Researcher: The target is a bacterial DUF488 domain-containing protein. Its site combines helices, loops and a little strand, with hydrophobic residues among charged ones.

Target sequence: MSKIKIAIQRAYDAPAEEEESFRVLVDRLWPRGLKKENLELDFWAKDISPSAEVRKKYHSHPDDFAAFKKSYLKELESNPNLDFLTKELGKHKRIILLYASKDKEHNNAVVLKEFLEKKMG

Starting nanobody: QVQLVESGGGLVQAGGSLRLACIASGRTDSIRIMAWFRQAPGKEREFVAAILLRYDDIYYGESVKGRFTISRDNAKNTVYLQMNRLKPEDTAVYFCAADFILGFSLNDPGNYGFWGQGTQVTVSS

Predicted complex (target, then binder):
């Protein structure tokens, strides 16, 4: 059995029927229109999310995910909340990173998943 | 939709002990964290201890570490604060706090959506 499994899921999609997971919202802003009780959220990791500066730059250049990824990874490497986050995540067999973006392939959760798999794996 | 009621405060001599309780009611199955804060006259609210209810992870403020113990009773939705070796500087109103969601800054009162009315603890010299 692998030690930890990290998946991503759009916050607006229905939860999978899997038995137990630690659900982490990785956006800085709460997903519009979702009630806290309906999200079944365990952890809101907003301070691990991309800064306003990184998000604004990507919004202005949405065709350049590579630049977004590079900038966000740089922020993650020096984030003071990283040790606390990895300690909490390491207590669970399954992690689901929740995000609001409609783009399932190019978003902050994809970048964070890759980073965490490298750091924790 | 969550109500928190503290009890167990009172007057105690320095070196003594008190046990506070916080009883949660309402939508208690959604609570992920319960915490104790305290506020002394003229000071800001200070983090004392927290317990993450899903996995029982426990955190303490530095000024109480080693002297205070947070615990819970799953059957009653109650969190306790055992306070030992009390000092006059522990004199404060102690508040129970809770939230449905964990976050990074457990010591920030702004991260808790539900609060009790508080119970007075007075430690005489």
């Amino acid at each position: 059995m692998s030690k930890i499994k990290i998946a991503i899921q759009r916050a607006y999609d229905a939860p999978a029927e899997e038995e137990e997971s630690f659900r982490v919202l990785v956006d800085r802003l709460w997903p519009r229109g979702l009630k806290k009780e309906n999200l079944e959220l365990d952890f809101w990791a907003k301070d691990i999310s991309p800064s306003a500066e990184v998000r604004k730059k990507y919004h202005s250049h949405p065709d350049d995910f590579a630049a977004f990824k590079k900038s966000y990874l740089k922020e993650l490497e020096s984030n003071p909340n990283l040790d606390f986050l990895t300690k909490e995540l390491g207590k669970h067999k399954r992690i689901i990173l929740l995000y609001a973006s409609k783009d399932k392939e190019h978003n902050n959760a994809v970048v964070l998943k890759e980073f965490l798999e490298k750091k924790m794996g | 939709q969550v109500q928190l009621v503290e009890s167990g405060g009172g007057l105690v001599q320095a070196g003594g002990s008190l046990r506070l309780a916080c009883i949660a009611s309402g939508r208690t199955d959604s609570i992920r964290i319960m915490a104790w804060f305290r506020q002394a006259p003229g000071k800001e609210r200070e983090f004392v201890a927290a317990i993450l209810l899903r996995y029982d992870d426990i955190y303490y403020g530095e000024s109480v570490k080693g002297r205070f113990t947070i615990s819970r009773d799953n059957a009653k939705n109650t969190v306790y604060l055992q306070m030992n070796r009390l000092k006059p500087e522990d004199t404060a109103v102690y508040f129970c706090a809770a939230d449905f969601i964990l976050g990074f800054s457990l010591n920030d009162p702004g991260n808790y959506g539900f609060w009790g009315q508080g119970t007075q603890v007075t430690v005489s010299s």

Modeller: Every structure and binding change here is a computational prediction, not an observation. Numbering is sequential along each chain, without an antibody scheme.

Researcher: What comes of swapping the binder's tyrosine 55 to aspartate and leucine 102 to isoleucine?

Modeller: This design comes out far ahead in the prediction and becomes the parent sequence, the basis for further swaps. Position 55 trades hydrogen bonds with target Glu20 and His92 for contact with Lys91, which may suit an acid despite nearby Glu88. Ile102 keeps the backbone hydrogen bonds to target Asp42 and Trp44. Neither swap can be credited alone.

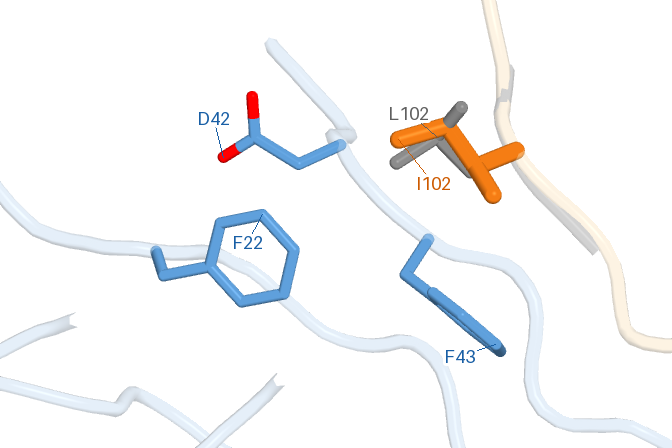
Leucine 102 to isoleucine, old side chain gray and new orange, with target Phe22, Asp42 and Phe43 in blue. Only one of the repeated predictions is pictured each time, with dashes for its possible hydrogen bonds; only those that persist from model to model count as bonds in the text.

Researcher: And methionine 34 to serine, isoleucine 101 to valine, asparagine 111 to glutamate and glycine 113 to aspartate?

Modeller: The calculation favors them, and all carry forward. Binder Asp113 and Asp99 both gain salt bridges to target Lys36, a plausible source of the benefit. The smaller Val101 loses target Trp30 but keeps its other packing. Positions 34 and 111 make no steady contact before or after.

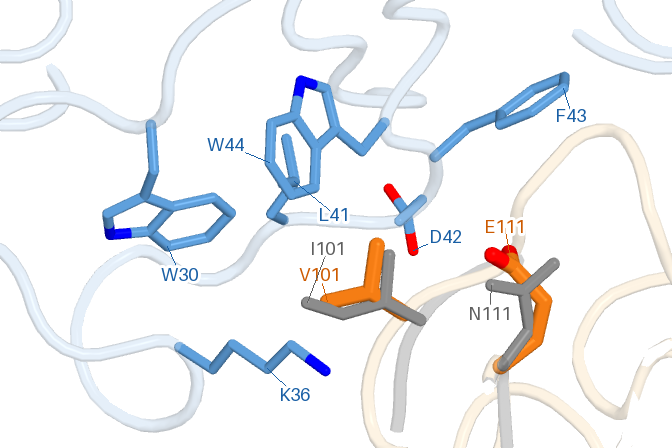
Isoleucine 101 to valine and asparagine 111 to glutamate, with target Trp30, Lys36 and Trp44.

Researcher: What about valine 101 to arginine with aspartate 113 to methionine?

Modeller: It comes out behind in the prediction, so the parent sequence stays. Both bridges to target Lys36 vanish, and Arg101 puts a probably repulsive positive charge beside that lysine.

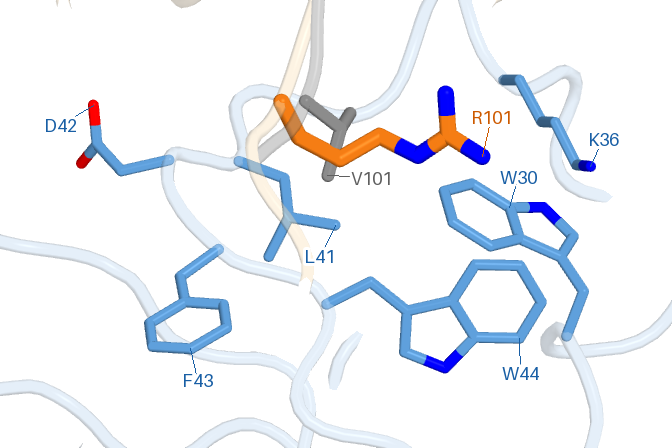
Valine 101 to arginine, with target Lys36, Leu41 and Trp44.

Researcher: Arginine 27 to histidine, arginine 54 to serine, tyrosine 59 to serine and aspartate 99 to glutamine?

Modeller: The calculation strongly disfavors this design. Every swapped position loses steady contact, removing Arg54's salt bridges to target Glu20 and Asp42, Asp99's bridge to Lys36, and Tyr59's hold on Phe84 and Glu88.

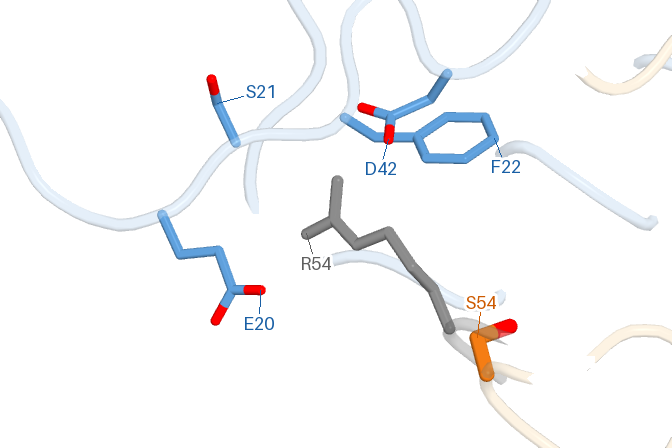
Arginine 54 to serine, with target Glu20, Ser21 and Asp42.

Researcher: Arginine 27 to alanine, leucine 52 to glutamate, aspartate 55 to threonine and phenylalanine 100 to isoleucine?

Modeller: That falls far behind in the prediction. Glu52 pairs with target Lys91 but brings negative charge against Glu88, where leucine had packed. Ala27 loses target Glu37, and binder Arg32 and Arg54 lose packing against target Asp42.

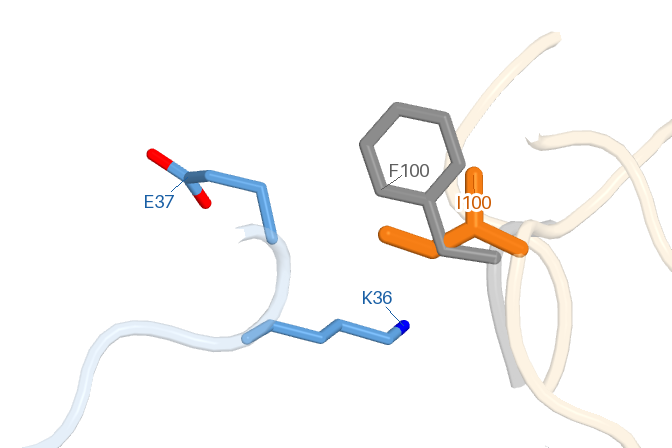
Phenylalanine 100 to isoleucine, with target Lys36 and Glu37.

Researcher: How do tyrosine 59 to phenylalanine and phenylalanine 104 to threonine fare?

Modeller: They are strongly disfavored by the calculation. Without its hydroxyl, position 59 loses its hydrogen bond to target Glu88. Thr104 bonds to target Asp47 but gives up Ala45, Ile48 and Leu85, suggesting that polar contacts cannot replace the ring's packing.

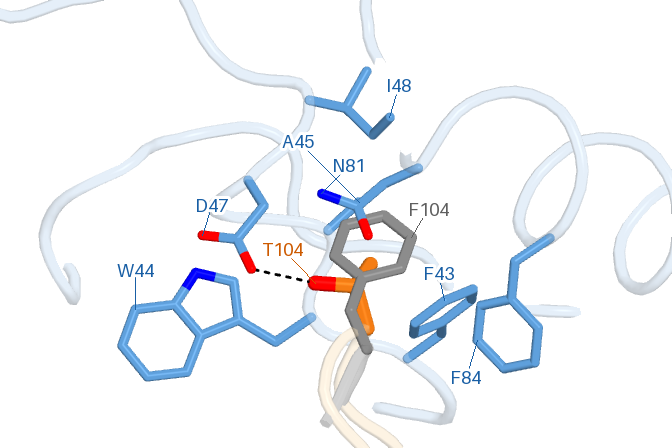
Phenylalanine 104 to threonine, with target Phe43, Asp47 and Phe84.

Researcher: Arginine 32 to leucine, aspartate 55 to arginine, phenylalanine 100 to isoleucine and aspartate 113 to asparagine?

Modeller: This design lands far behind in the prediction, with no reliable placement, so its contacts are unknown. It removes the charges that paired with target Asp42 and Lys36, which may contribute.

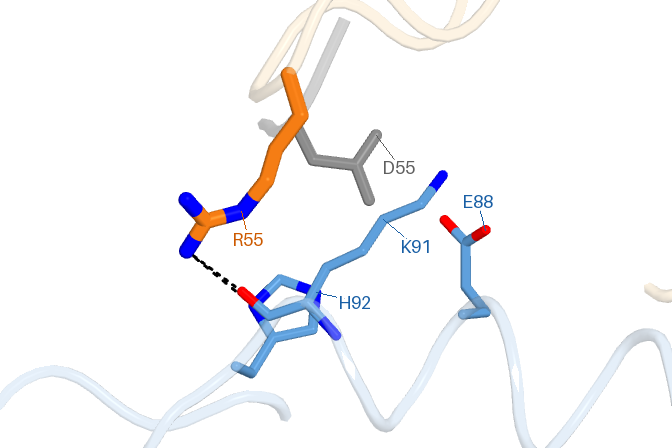
Aspartate 55 to arginine, with target Glu88, Lys91 and His92.

Researcher: Glycine 103 to threonine and leucine 106 to phenylalanine?

Modeller: The pair comes out ahead in the prediction and joins the parent sequence. Phe106 rests against target Phe84 as leucine did, perhaps fitting better as an aromatic ring. Thr103, like glycine, only grazes the target, while binder Tyr59 gains a hydrogen bond to target Lys87.

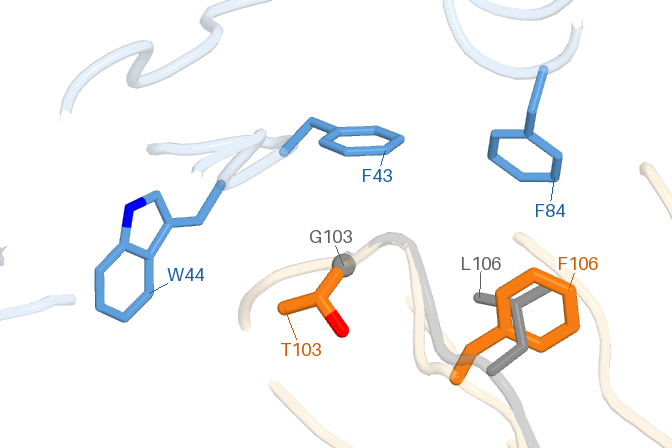
Glycine 103 to threonine and leucine 106 to phenylalanine, with target Phe43, Trp44 and Phe84.

Researcher: Aspartate 57 to histidine, threonine 103 to valine, phenylalanine 104 to tryptophan and serine 105 to histidine?

Modeller: The calculation heavily disfavors them. His57 forfeits salt bridges to target Lys87 and Lys91. Trp104, though larger, loses target Ala45, Ile48 and Leu85. New hydrogen bonds to target Asn81 and Asp47 apparently do not compensate.

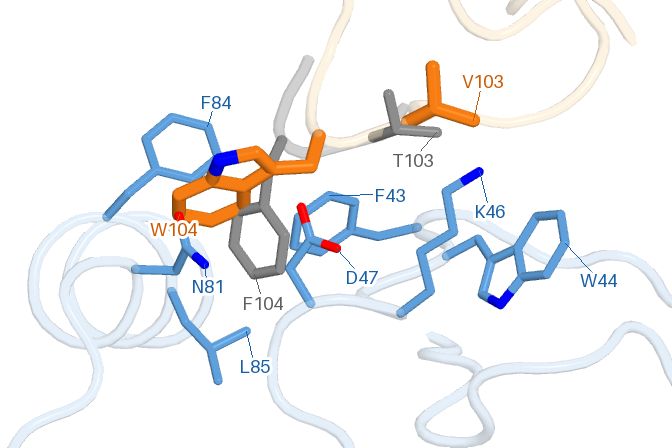
Phenylalanine 104 to tryptophan and threonine 103 to valine, with target Phe43, Asn81 and Phe84.

Researcher: And arginine 27 to lysine with phenylalanine 104 to tryptophan?

Modeller: It comes out far behind in the prediction. Arg27 touched target Glu37 and Phe104 lay in the hydrophobic patch, but the new pose is too uncertain for contacts to explain the result.

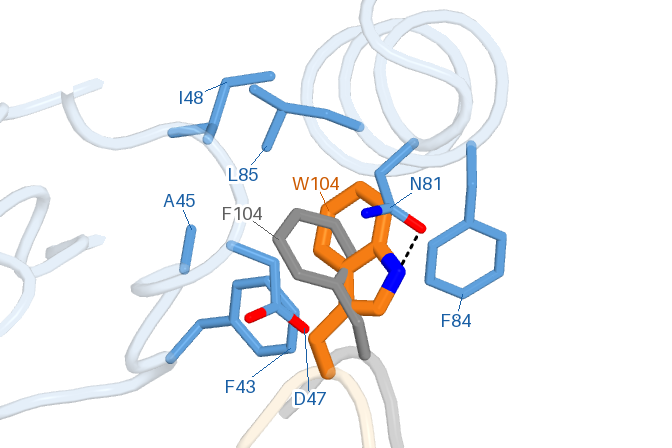
Phenylalanine 104 to tryptophan, with target Phe43, Ile48 and Leu85.

Researcher: Aspartate 57 to glutamine and phenylalanine 104 to histidine?

Modeller: These swaps are disfavored by the calculation. Gln57 offers a hydrogen bond to target Lys91 in place of salt bridges. The smaller, more polar His104 retains only target Asn81 and Phe84.

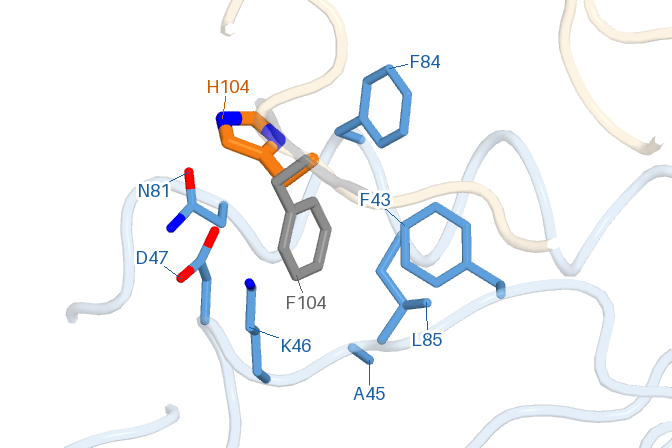
Phenylalanine 104 to histidine, with target Phe43, Asn81 and Phe84.

Researcher: Arginine 32 to lysine, leucine 52 to arginine, arginine 54 to asparagine and serine 105 to lysine?

Modeller: The prediction puts this design far behind. Arg52 and Lys105 gain salt bridges to target Glu88 and Asp47, but the bridges to Glu20 and Asp42 disappear and may matter more. Arg52 also sits near the target's positive Lys91.

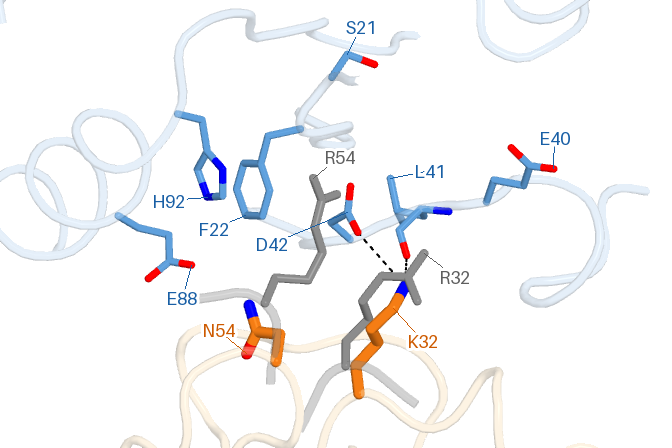
Arginine 54 to asparagine and arginine 32 to lysine, with target Ser21, Leu41 and Asp42.

Researcher: What of arginine 32 to lysine with aspartate 55 to asparagine?

Modeller: The calculation strongly disfavors it. Lys32 stays positive yet loses the bridge to target Asp42, perhaps lacking arginine's reach and forked tip. Asn55 only brushes target Lys91, where aspartate had packed.

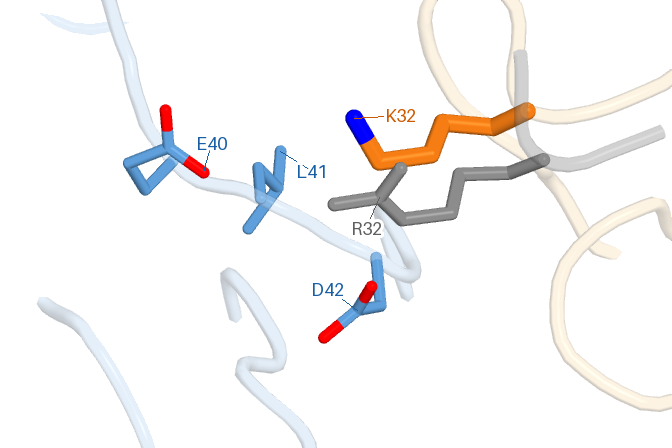
Arginine 32 to lysine, with target Glu40, Leu41 and Asp42.

Researcher: Arginine 54 to methionine, isoleucine 102 to methionine, phenylalanine 104 to glycine and aspartate 113 to glutamine?

Modeller: Together they fall far behind in the prediction. Met102 preserves the backbone bonds, but Gly104 has no side chain to pack, and neutral Met54 and Gln113 surrender their positions' salt bridges.

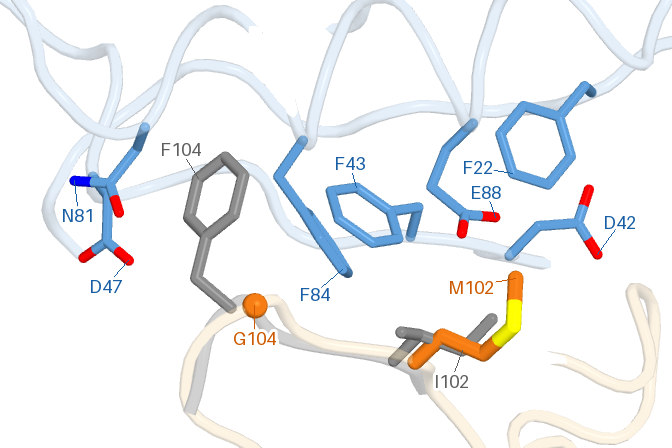
Phenylalanine 104 to glycine and isoleucine 102 to methionine, with target Phe22, Phe43 and Phe84.

Researcher: Arginine 54 to asparagine and phenylalanine 100 to tyrosine?

Modeller: This design comes out behind in the prediction. Asn54 exchanges bridges to target Glu20 and Asp42 for contacts with Phe22 and His92. Tyr100 settles against target Lys36 and Glu37, apparently without making up the difference.

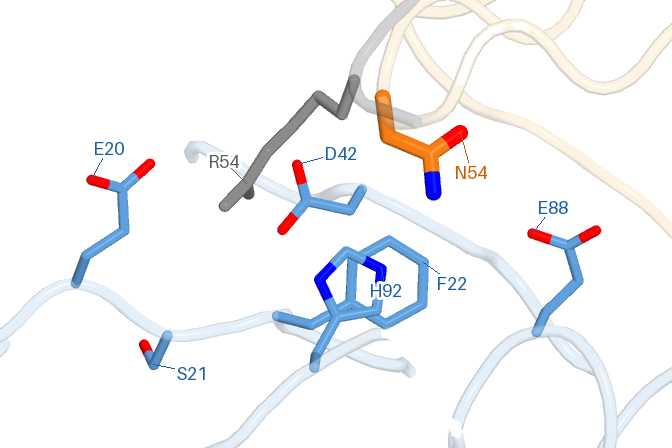
Arginine 54 to asparagine, with target Glu20, Asp42 and His92.

Researcher: Tyrosine 59 to glutamine and phenylalanine 104 to threonine?

Modeller: The pair is heavily disfavored by the calculation. Gln59 loses hydrogen bonds to target Lys87 and Glu88 and hardly reaches Phe84. Thr104 again sheds hydrophobic contacts, so both missing rings may matter.

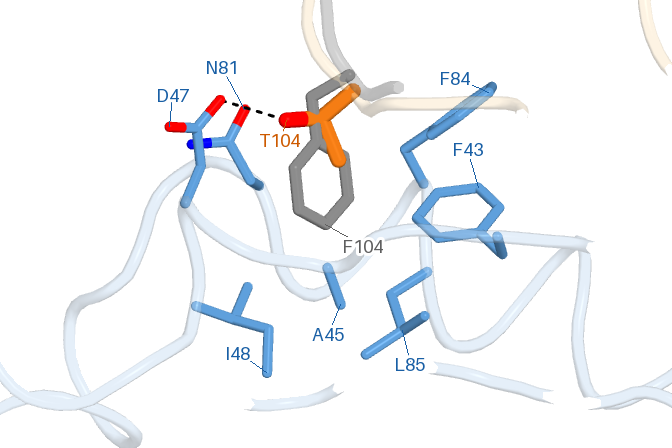
Phenylalanine 104 to threonine, with target Ile48, Phe84 and Leu85.

Researcher: Which design is best overall?

Modeller: The parent sequence that took on Thr103 and Phe106. It is far ahead of the start in the prediction, with a confidently modelled interface.

Final nanobody: QVQLVESGGGLVQAGGSLRLACIASGRTDSIRISAWFRQAPGKEREFVAAILLRDDDIYYGESVKGRFTISRDNAKNTVYLQMNRLKPEDTAVYFCAADFVITFSFNDPGEYDFWGQGTQVTVSS

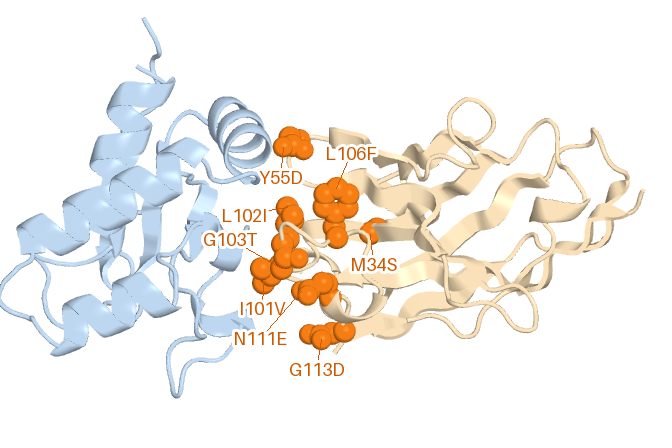
The final complex, target pale blue and binder pale orange, with side chains that differ from the start as orange spheres.

Researcher: What does this target want from a binder?

Modeller: The predictions favor a hydrophobic CDR3 loop: Val101 against target Leu41, Phe43 and Trp44, Ile102 pairing backbones with target Asp42 and Trp44, and Phe104 and Phe106 meeting target Phe84. Binder Tyr59 adds a ring there and a hydroxyl for target Lys87 and Glu88.

Around that core, they favor matched charges: binder Arg32 and Arg54 at target Asp42, Asp99 and Asp113 at target Lys36, and Asp55 and Asp57 near target Lys91.

Because the swaps come in groups, individual preferences are inferred. Still, the predictions argue against replacing Phe104 with anything smaller, more polar or bulkier, putting positive charge beside target Lys36, or giving up those salt bridges, even through a swap as mild as arginine to lysine.